The target is a toxin from Aquimarina mytili, or possibly one domain of it.

Target sequence: MVGSYKLTDNAREDIDDLFEDGKYKFGHIQAIDYLIGLDELLETLAQSPTIGRYRNEIKQGLLSYPYQAHIVFYRIRDNQVVILRILYGGMDLPRRMK

Starting nanobody, numbered sequentially along the chain: QVQLQESGGGLVQAGGSLRLSCAASGRTSSVLGMGWFRQAPGKEREFVTAINYTGGRINYADSVKGRFTISRDNAKNTAYLQMNSLKPEDTAVYYCAGRRLGTSRSSDEYAYWGQGTQVTVSS

Predicted starting complex, target first:
């Protein structure tokens, strides 16, 4: 059963960055609340991986799903959702995905 | 910079109970997901249970379902493992593990580890 998601090193670093930025801008409580909501979304993706938008124009098999001010980029590998990046929506997204 | 410290291990008769605690300190916002793994001598470390930050998602290894219960107290940054109906097969060093967010059954998904606490179940 696909019941959880895997985070890459890059995705973990992206989460650290968005947390620190959110803490700076909005405070600790709001930053934690943002992560709680992110966890719920990532688990939803783990249970229903195909609800995202396919982004094959960036990389074959890449999917994306929006979360508030960010976009979650992920792929499906061996029936597991692998979270690749979580990037702020104002960034140069095709370049940030390599 | 997170430290995880297990406590509550010991020797107990089969059928008995133990409660393990794992206290997180330091930058605790870096470990919103917590879990327990165990390793018996000569065996690989195996998944026991994991809990996300809210407690809304909990996973158990099949071998412990119905006997073990994970919980957490976020005000104390502490996770607990209540172990009931213990069997000699539960004898192992129990490790607390922490990850940035969510749960996983795979040990390589956890970045932070405690030093372990010995649980010995005698027949």
């Amino acid at each position: 059963m696909v019941g959880s998601y895997k985070l890459t090193d890059n995705a973990r670093e992206d989460i650290d960055d968005l947390f620190e930025d959110g803490k700076y801008k909005f405070g600790h409580i709001q930053a934690i609340d943002y992560l709680i909501g992110l966890d719920e979304l990532l688990e939803t993706l783990a249970q229903s991986p195909t609800i995202g938008r396919y982004r094959n124009e960036i990389k074959q098999g890449l999917l994306s799903y929006p979360y508030q001010a960010h976009i979650v980029f992920y792929r499906i590998r061996d029936n597991q959702v692998v979270i690749l990046r979580i990037l702020y929506g104002g960034m140069d997204l095709p370049r940030r995905m390599k | 910079q997170v430290q995880l410290q297990e406590s509550g291990g010991g020797l107990v008769q089969a059928g008995g109970s133990l409660r393990l605690s794992c206290a997180a300190s330091g930058r605790t916002s870096s470990v919103l997901g917590m879990g327990w793994f165990r390793q018996a001598p000569g065996k690989e470390r195996e998944f026991v249970t994991a809990i996300n930050y809210t407690g809304g998602r909990i996973n158990y290894a099949d071998s412990v379902k119905g006997r073990f219960t994970i919980s957490r107290d976020n005000a104390k940054n502490t996770a607990y493992l209540q172990m009931n109906s213990l069997k000699p097969e539960d004898t192992a060093v129990y490790y607390c593990a922490g990850r940035r967010l969510g749960t996983s059954r795979s040990s390589d998904e956890y970045a932070y580890w405690g030093q372990g606490t010995q649980v010995t179940v005698s027949s």

All structures and binding changes described here are computational predictions, not measurements.

## Step 1: N52T and R100L

Together, N52T in CDR2 and R100L in CDR3 are predicted to be strongly deleterious. In the starting nanobody, N52 hydrogen-bonds to the target's D39, while R100 lies against its I15 and D16 and forms a salt bridge with the aspartate. Leucine cannot replace that charge, and threonine may not reach D39. The variant cannot be placed reliably, so the starting design remains the template, the best design so far and the base for the next edits.

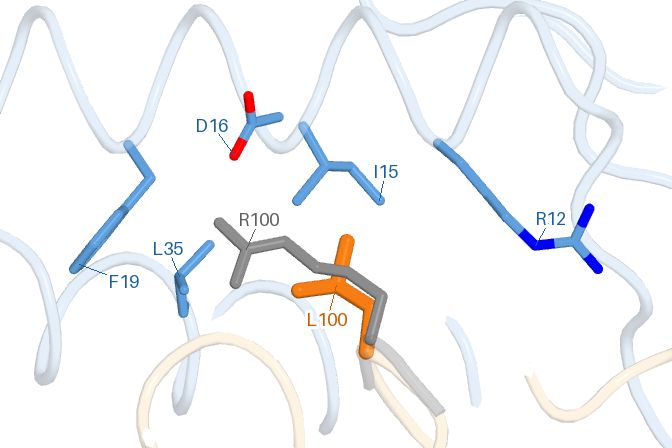
R100L beside the target's I15 and D16, with the old side chain in gray, the new one in orange and target residues in blue. Only one of the repeated predictions is pictured each time, with dashes for its possible hydrogen bonds; the text follows the consensus of the predictions, so the two can differ.

## Step 2: S29H

S29H, in CDR1, is inferior to the template by the score. Serine and histidine both rest against the target's F19, so the ring gains no new partner. The contacts do not explain the decline, and serine stays.

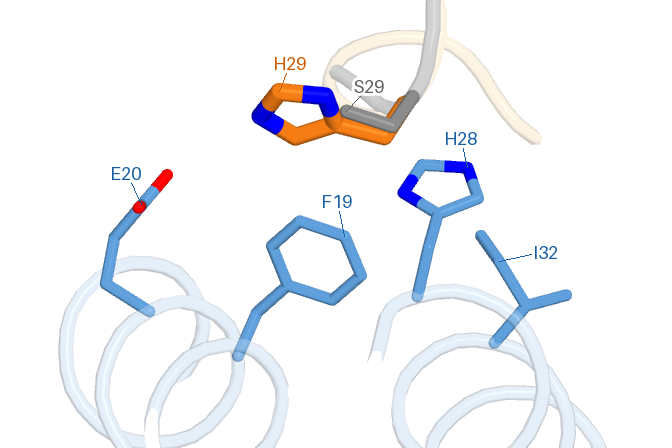
S29H with the target's F19, E20, H28 and I32.

## Step 3: Y53L and R57K

The CDR2 edits Y53L and R57K are expected to hurt badly. Y53 covers the target's I32 and I36, whereas leucine reaches only I36. R57 forms salt bridges with the target's D39 and E43; lysine keeps the E43 bridge and hydrogen-bonds to the backbone of G3, but lets go of D39. Both new side chains span less of the helix, which probably accounts for the loss. Neither is kept.

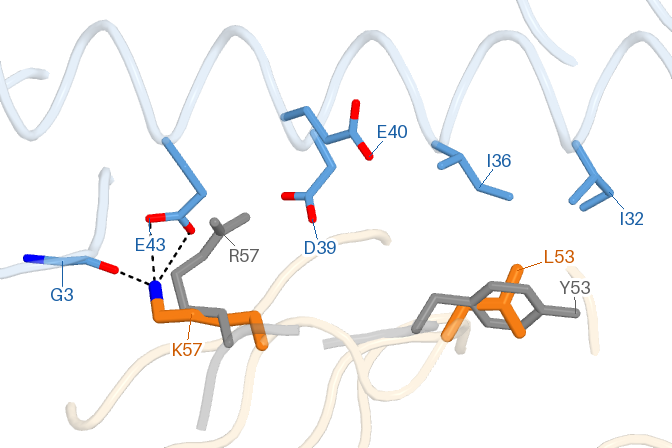
Y53L and R57K near the target's I32, I36, D39 and E43.

## Step 4: R99Y and R100M

Combining R99Y and R100M in CDR3 gives a design far inferior by the score. R99 only grazes the target's Y5 and L7, but R100 supplies the salt bridge to D16, which neutral methionine cannot form. That is a plausible cause, though no dependable pose emerges to confirm it. The template stands.

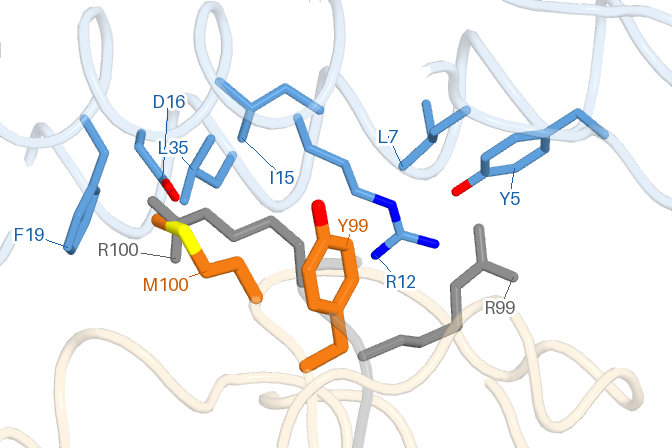
R99Y and R100M near the target's Y5, L7, I15 and D16.

## Step 5: R27P and R57G

R27P in CDR1, paired with R57G, is predicted to be highly deleterious. In the template, R27 forms a salt bridge with the target's E20, and R57 with its D39 and E43. The edits strip away both positive charges, and proline and glycine may also change how the loops bend. The binding mode becomes uncertain, and both arginines stay.

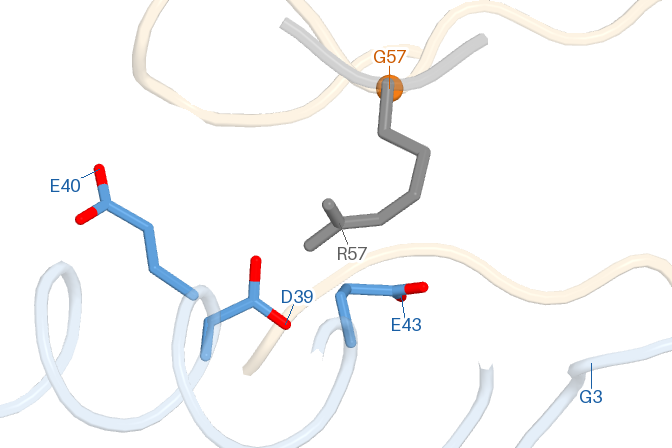
R57G beside the target's D39, E40 and E43.

## Step 6: S29R and G102A

S29R with G102A is expected to hurt a great deal. S29 sits against the target's F19, and G102, in CDR3, makes a backbone hydrogen bond to its Y5. Arginine may be awkward beside the phenyl ring, or alanine's methyl group may disturb the close backbone pairing. With no trustworthy pose, neither explanation can be checked, and the pair is dropped.

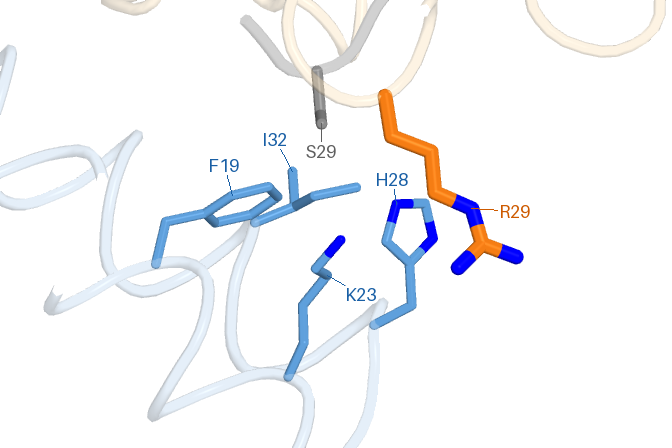
S29R with the target's F19, K23, H28 and I32.

## Step 7: S29Y and R99W

By the score, S29Y plus R99W is much inferior to the template. Large rings replace a serine next to the target's F19 and an arginine that brushes its Y5 and L7. They may be hard to accommodate, but the prediction settles on no clear complex. Both edits are discarded.

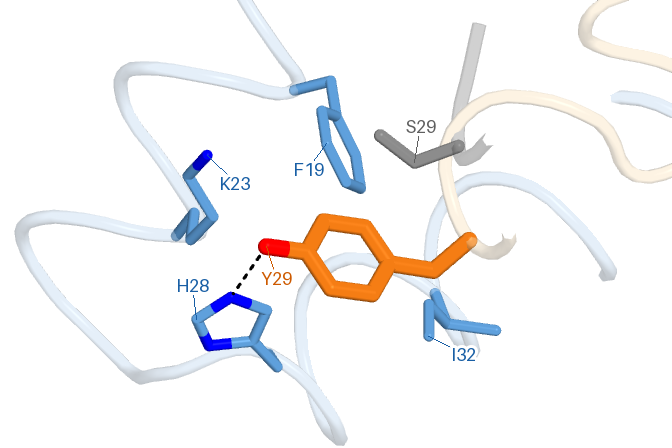
S29Y with the target's F19, K23, H28 and I32.

## Step 8: R27L and E109L

A large deleterious effect is predicted for R27L with E109L. R27 pairs with the target's E20, while E109, in CDR3, lies along its K6 and hydrogen-bonds to the backbone of L7. Leucine side chains offer neither charge nor hydrogen bonding, which may be why the variant has no convincing pose. The template is unchanged.

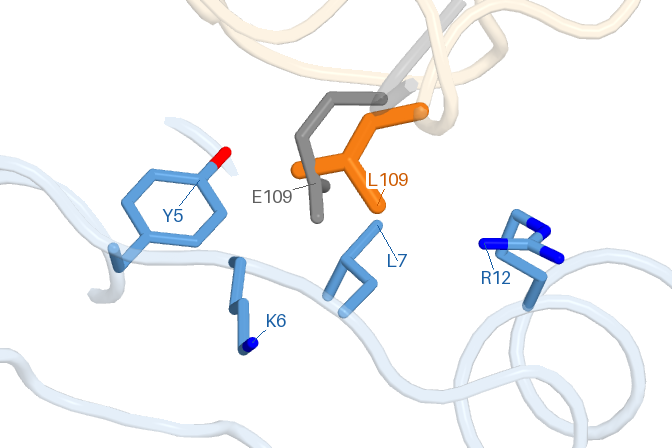
E109L beside the target's Y5, K6, L7 and R12.

## Step 9: Y53W and R99T

Y53W and R99T together are expected to hurt. Despite its size, tryptophan touches only the target's I36, where tyrosine also covers I32. T99 trades arginine's faint contacts for a hydrogen bond to the target's R12, and the binder's E109 gains a backbone hydrogen bond to R12 too. These gains apparently fail to offset what is lost, so neither edit carries forward.

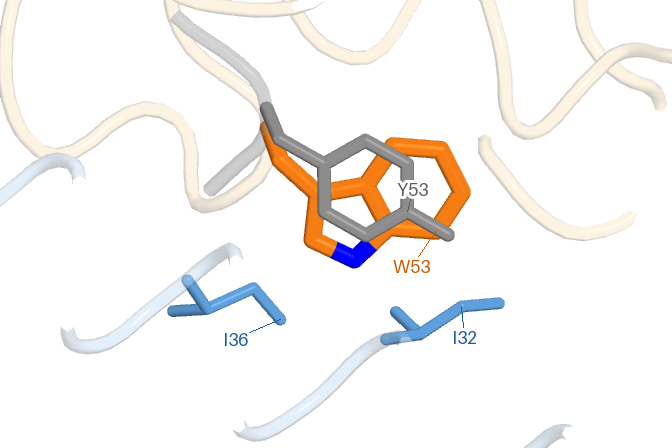
Y53W with the target's I32 and I36.

## Step 10: S30I and R100D

The pair S30I and R100D is far inferior by the score. In CDR1, S30 has no steady partner, and isoleucine reaches the target's F19. D100 gives up I15 and D16 for a salt bridge with the target's R12, which also gains a backbone hydrogen bond with the binder's E109 but now lies near its like-charged R99. Putting an acid near D16 is a likely liability, though I30 may contribute. The template stays.

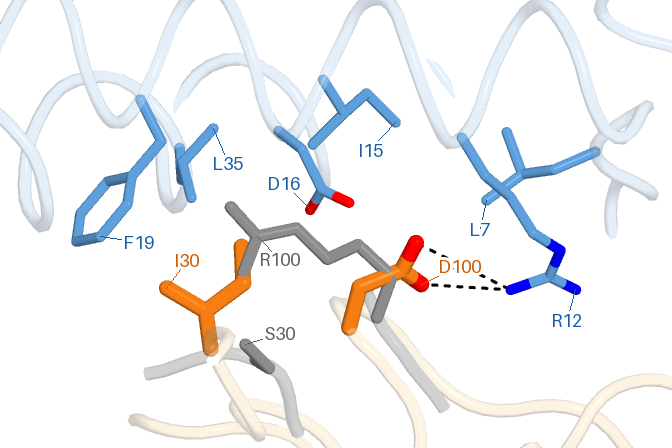
S30I and R100D near the target's R12, I15, D16 and F19.

## Step 11: Y53W and R100Y

Y53W, this time with R100Y, is predicted to be severely deleterious, and no reliable pose results. The edits replace the tyrosine covering the target's I32 and I36 and remove the charge facing its D16. The drop exceeds that of step 9, which also carries Y53W, casting suspicion on R100Y. Both are set aside.

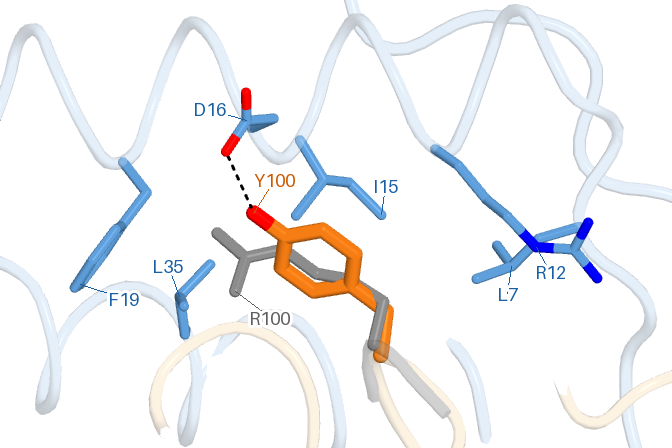
R100Y beside the target's R12, I15, D16 and F19.

## Step 12: Y53Q and R100M

Y53Q with R100M is expected to hurt substantially. Polar glutamine seems a poor substitute for a ring lying on the target's I32 and I36, and methionine cannot form the D16 salt bridge. The variant's placement is too uncertain to divide the blame, and the template holds.

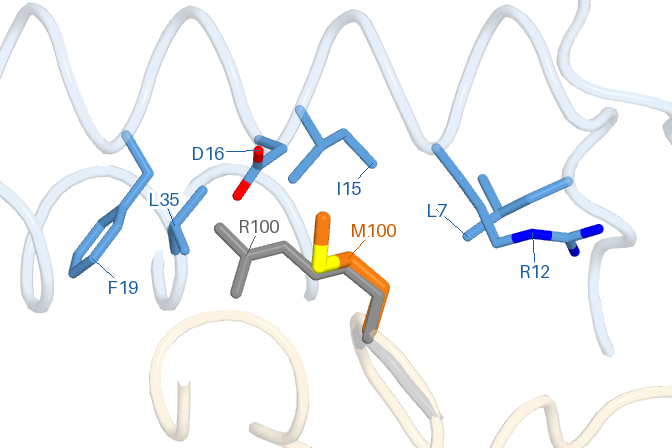
R100M beside the target's R12, I15, D16 and F19.

## Step 13: R100K and A111D

R100K and A111D, both in CDR3, are together predicted to be beneficial. Lysine preserves the salt bridge with the target's D16, stays against I15 and also touches R12. Where A111 has no lasting contact, aspartate rests against R12 and forms a salt bridge with it. The loop now offers an opposite charge to both R12 and D16, a plausible source of the gain. This design becomes the template.

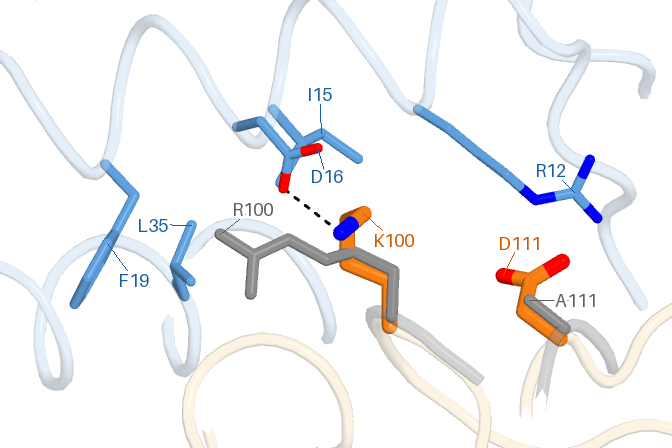
R100K and A111D near the target's R12, I15 and D16.

## Step 14: S29M and G56S

With S29M and G56S, the design is superior by the score. M29 only skims the target's D16 and F19, and position 56, in CDR2, has no steady contact before or after. CDR3 adjusts: the binder's L101 takes over contact with I15 from K100, K100 settles against D16, and R99 sits near the like-charged R12. The benefit may be indirect, as the edited residues' contacts explain little. Both edits join the template.

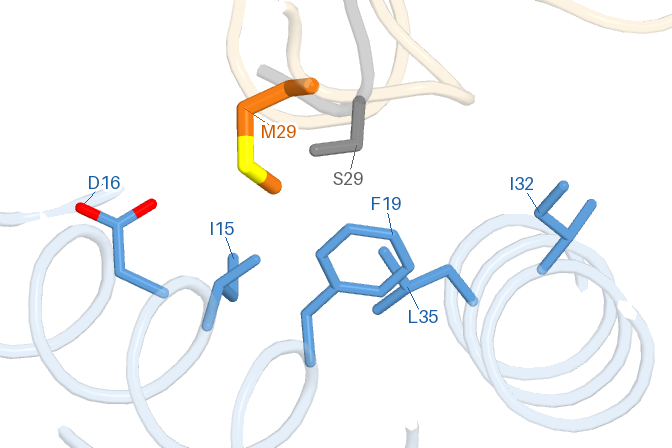
S29M with the target's I15, D16, F19, I32 and L35.

## Step 15: K100R and E109D

K100R with E109D is predicted to be strongly deleterious, conservative as both edits are. In the template, E109 lies along the target's K6, hydrogen-bonds to the L7 backbone and holds R12 through a salt bridge and a backbone hydrogen bond. Aspartate, one carbon shorter, merely grazes K6. R100 keeps the D16 bridge but brings its charge close to R12, even as the binder's R99 loses that proximity. Lost reach and repulsion could both contribute, and the template is retained.

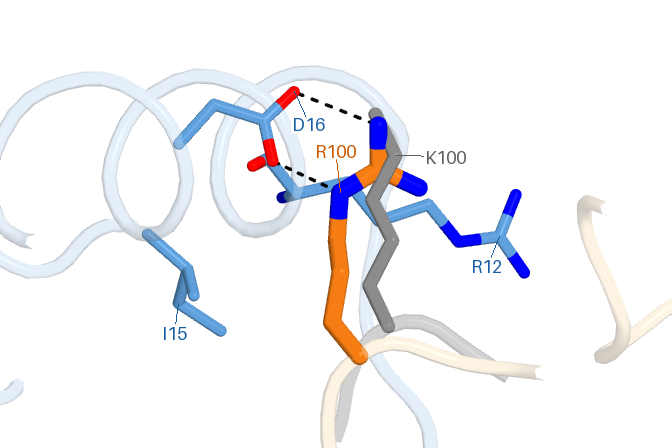
K100R beside the target's R12, I15 and D16.

## Step 16: S30Y and D111N

S30Y and D111N yield a design inferior by the score. S30 by now touches the target's F19, and tyrosine finds no additional partner. Neutral N111 still rests against the target's R12 but cannot form the salt bridge, and the binder's E109 loses its hydrogen bonds involving L7 and R12. This suggests that the charge at 111 steadies its surroundings, although Y30 may share the blame. Neither edit is adopted.

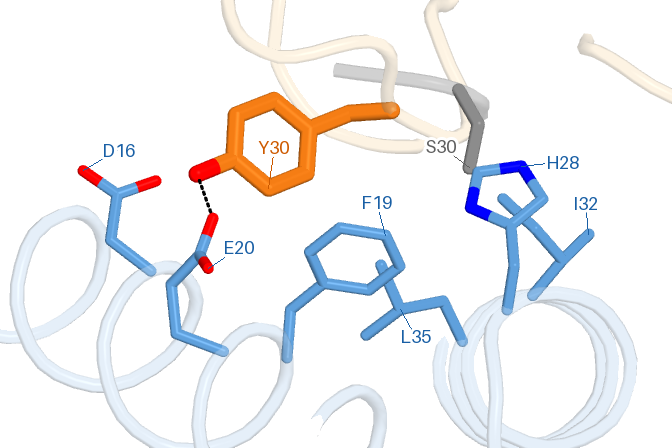
S30Y with the target's F19, H28, I32 and L35.

## Step 17: S30G

On its own, S30G is expected to help. Serine rests against the target's F19, whereas glycine lightly brushes F19, I32 and L35. Removing the side chain may let CDR1 settle over this hydrophobic patch without a hydroxyl in the way. That would fit the poor showing of the pairs containing the bulkier I30 and Y30. G30 enters the template.

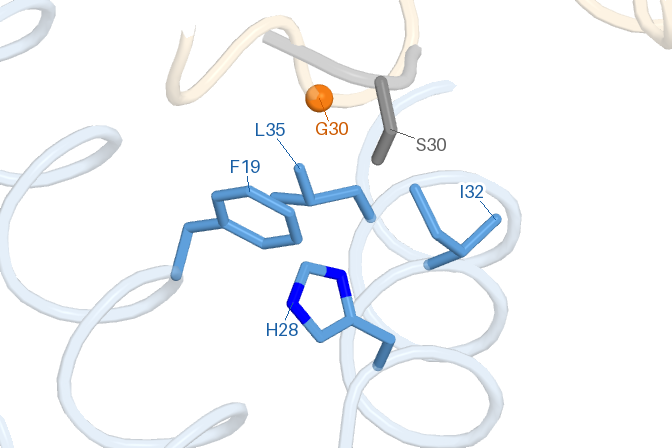
S30G with the target's F19, H28, I32 and L35.

## Step 18: L101Y and G102Q

L101Y plus G102Q, in CDR3, is expected to hurt severely. L101 nestles among the target's I15, L35, L38 and D39 and makes a backbone hydrogen bond to Y5, while G102 now just skirts Y5 and D39. Larger side chains probably crowd this snug site, though no credible pose is available to show it. The template keeps leucine and glycine.

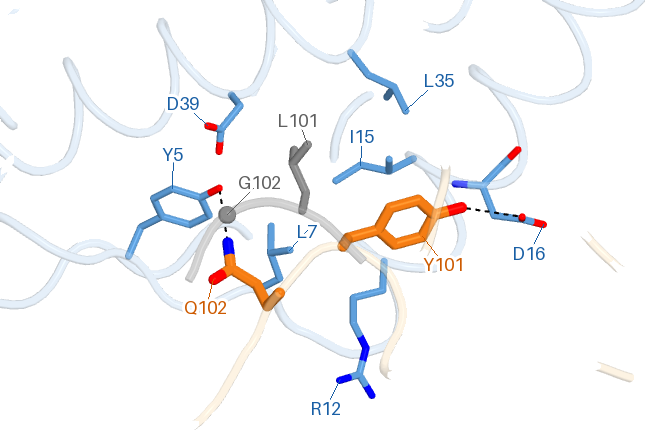
L101Y and G102Q near the target's Y5, I15, L35 and D39.

## Step 19: K100Y and E109W

The score rates K100Y with E109W as far inferior. Y100 touches the target's L7, R12 and D16, but offers D16 a hydrogen bond in place of a salt bridge. W109 spreads over the target's S4, Y5, K6 and Q80, abandoning the polar links to L7 and R12. The nanobody shifts: its V31 and Y53 leave the target's I32 for F19 and L35 respectively, R99 leaves L7, and D108 gains a backbone hydrogen bond to K6. The new contacts seem a poor trade for the charge pairs, and both edits are rejected.

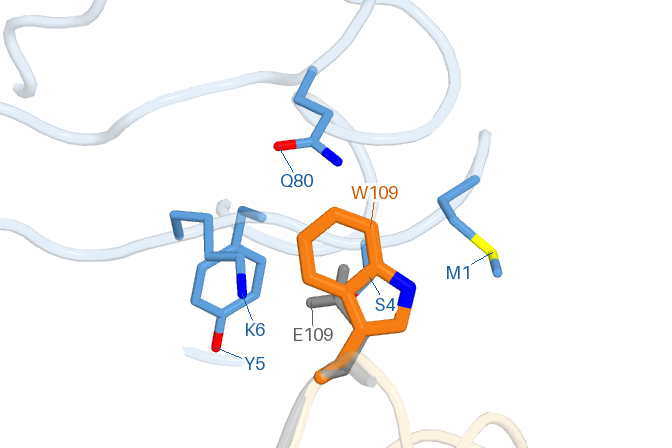
E109W near the target's S4, Y5, K6 and Q80, with the old binder laid onto the new pose.

## The final design

The best design is the template from step 17, carrying S29M, S30G, G56S, R100K and A111D. It is far superior to the start by the score, and its interface is predicted with confidence.

Final sequence: QVQLQESGGGLVQAGGSLRLSCAASGRTMGVLGMGWFRQAPGKEREFVTAINYTGSRINYADSVKGRFTISRDNAKNTAYLQMNSLKPEDTAVYYCAGRKLGTSRSSDEYDYWGQGTQVTVSS

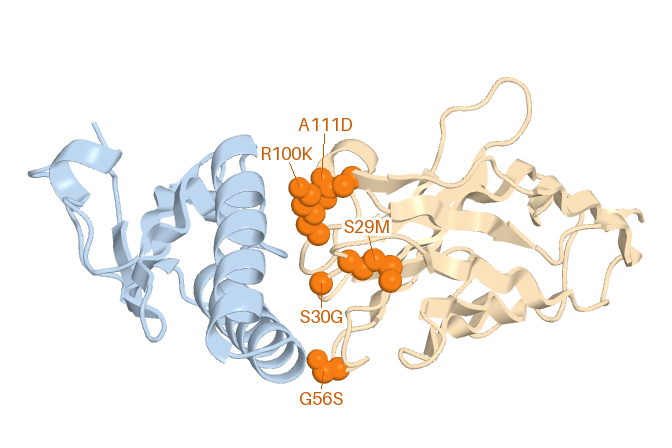
The whole final complex, with the target in pale blue, the binder in pale orange and side chains that differ from the start as orange spheres.

## What this target wants

The predictions favor a CDR3 that matches the charges on the target's helix: lysine at 100 for D16, and glutamate at 109 with aspartate at 111 for R12. E109 also grips the target's loop at K6 and L7, while R99 and L101 hydrogen-bond to Y5. L101 fills the largely hydrophobic site around I15, L35 and L38, with glycine beside it at 102.

In CDR1, the predictions favor glycine at 30 and accept methionine at 29. The binder's T28 meets the target's F19 and E20, and V31 covers I32 and L35. In CDR2, tyrosine at 53 spans I32 and I36, T54 adds contact with I36, and R57 lies against E43.

The changes to avoid, by these predictions, are neutral or acidic residues at 100, a shorter or uncharged side chain at 109, loss of the charge at 111, rings at 29 or 30, extra bulk at 101 and 102, and replacement of Y53 or R57. Most of these lessons come from paired edits, so they are less certain than the individual predictions against S29H and for S30G.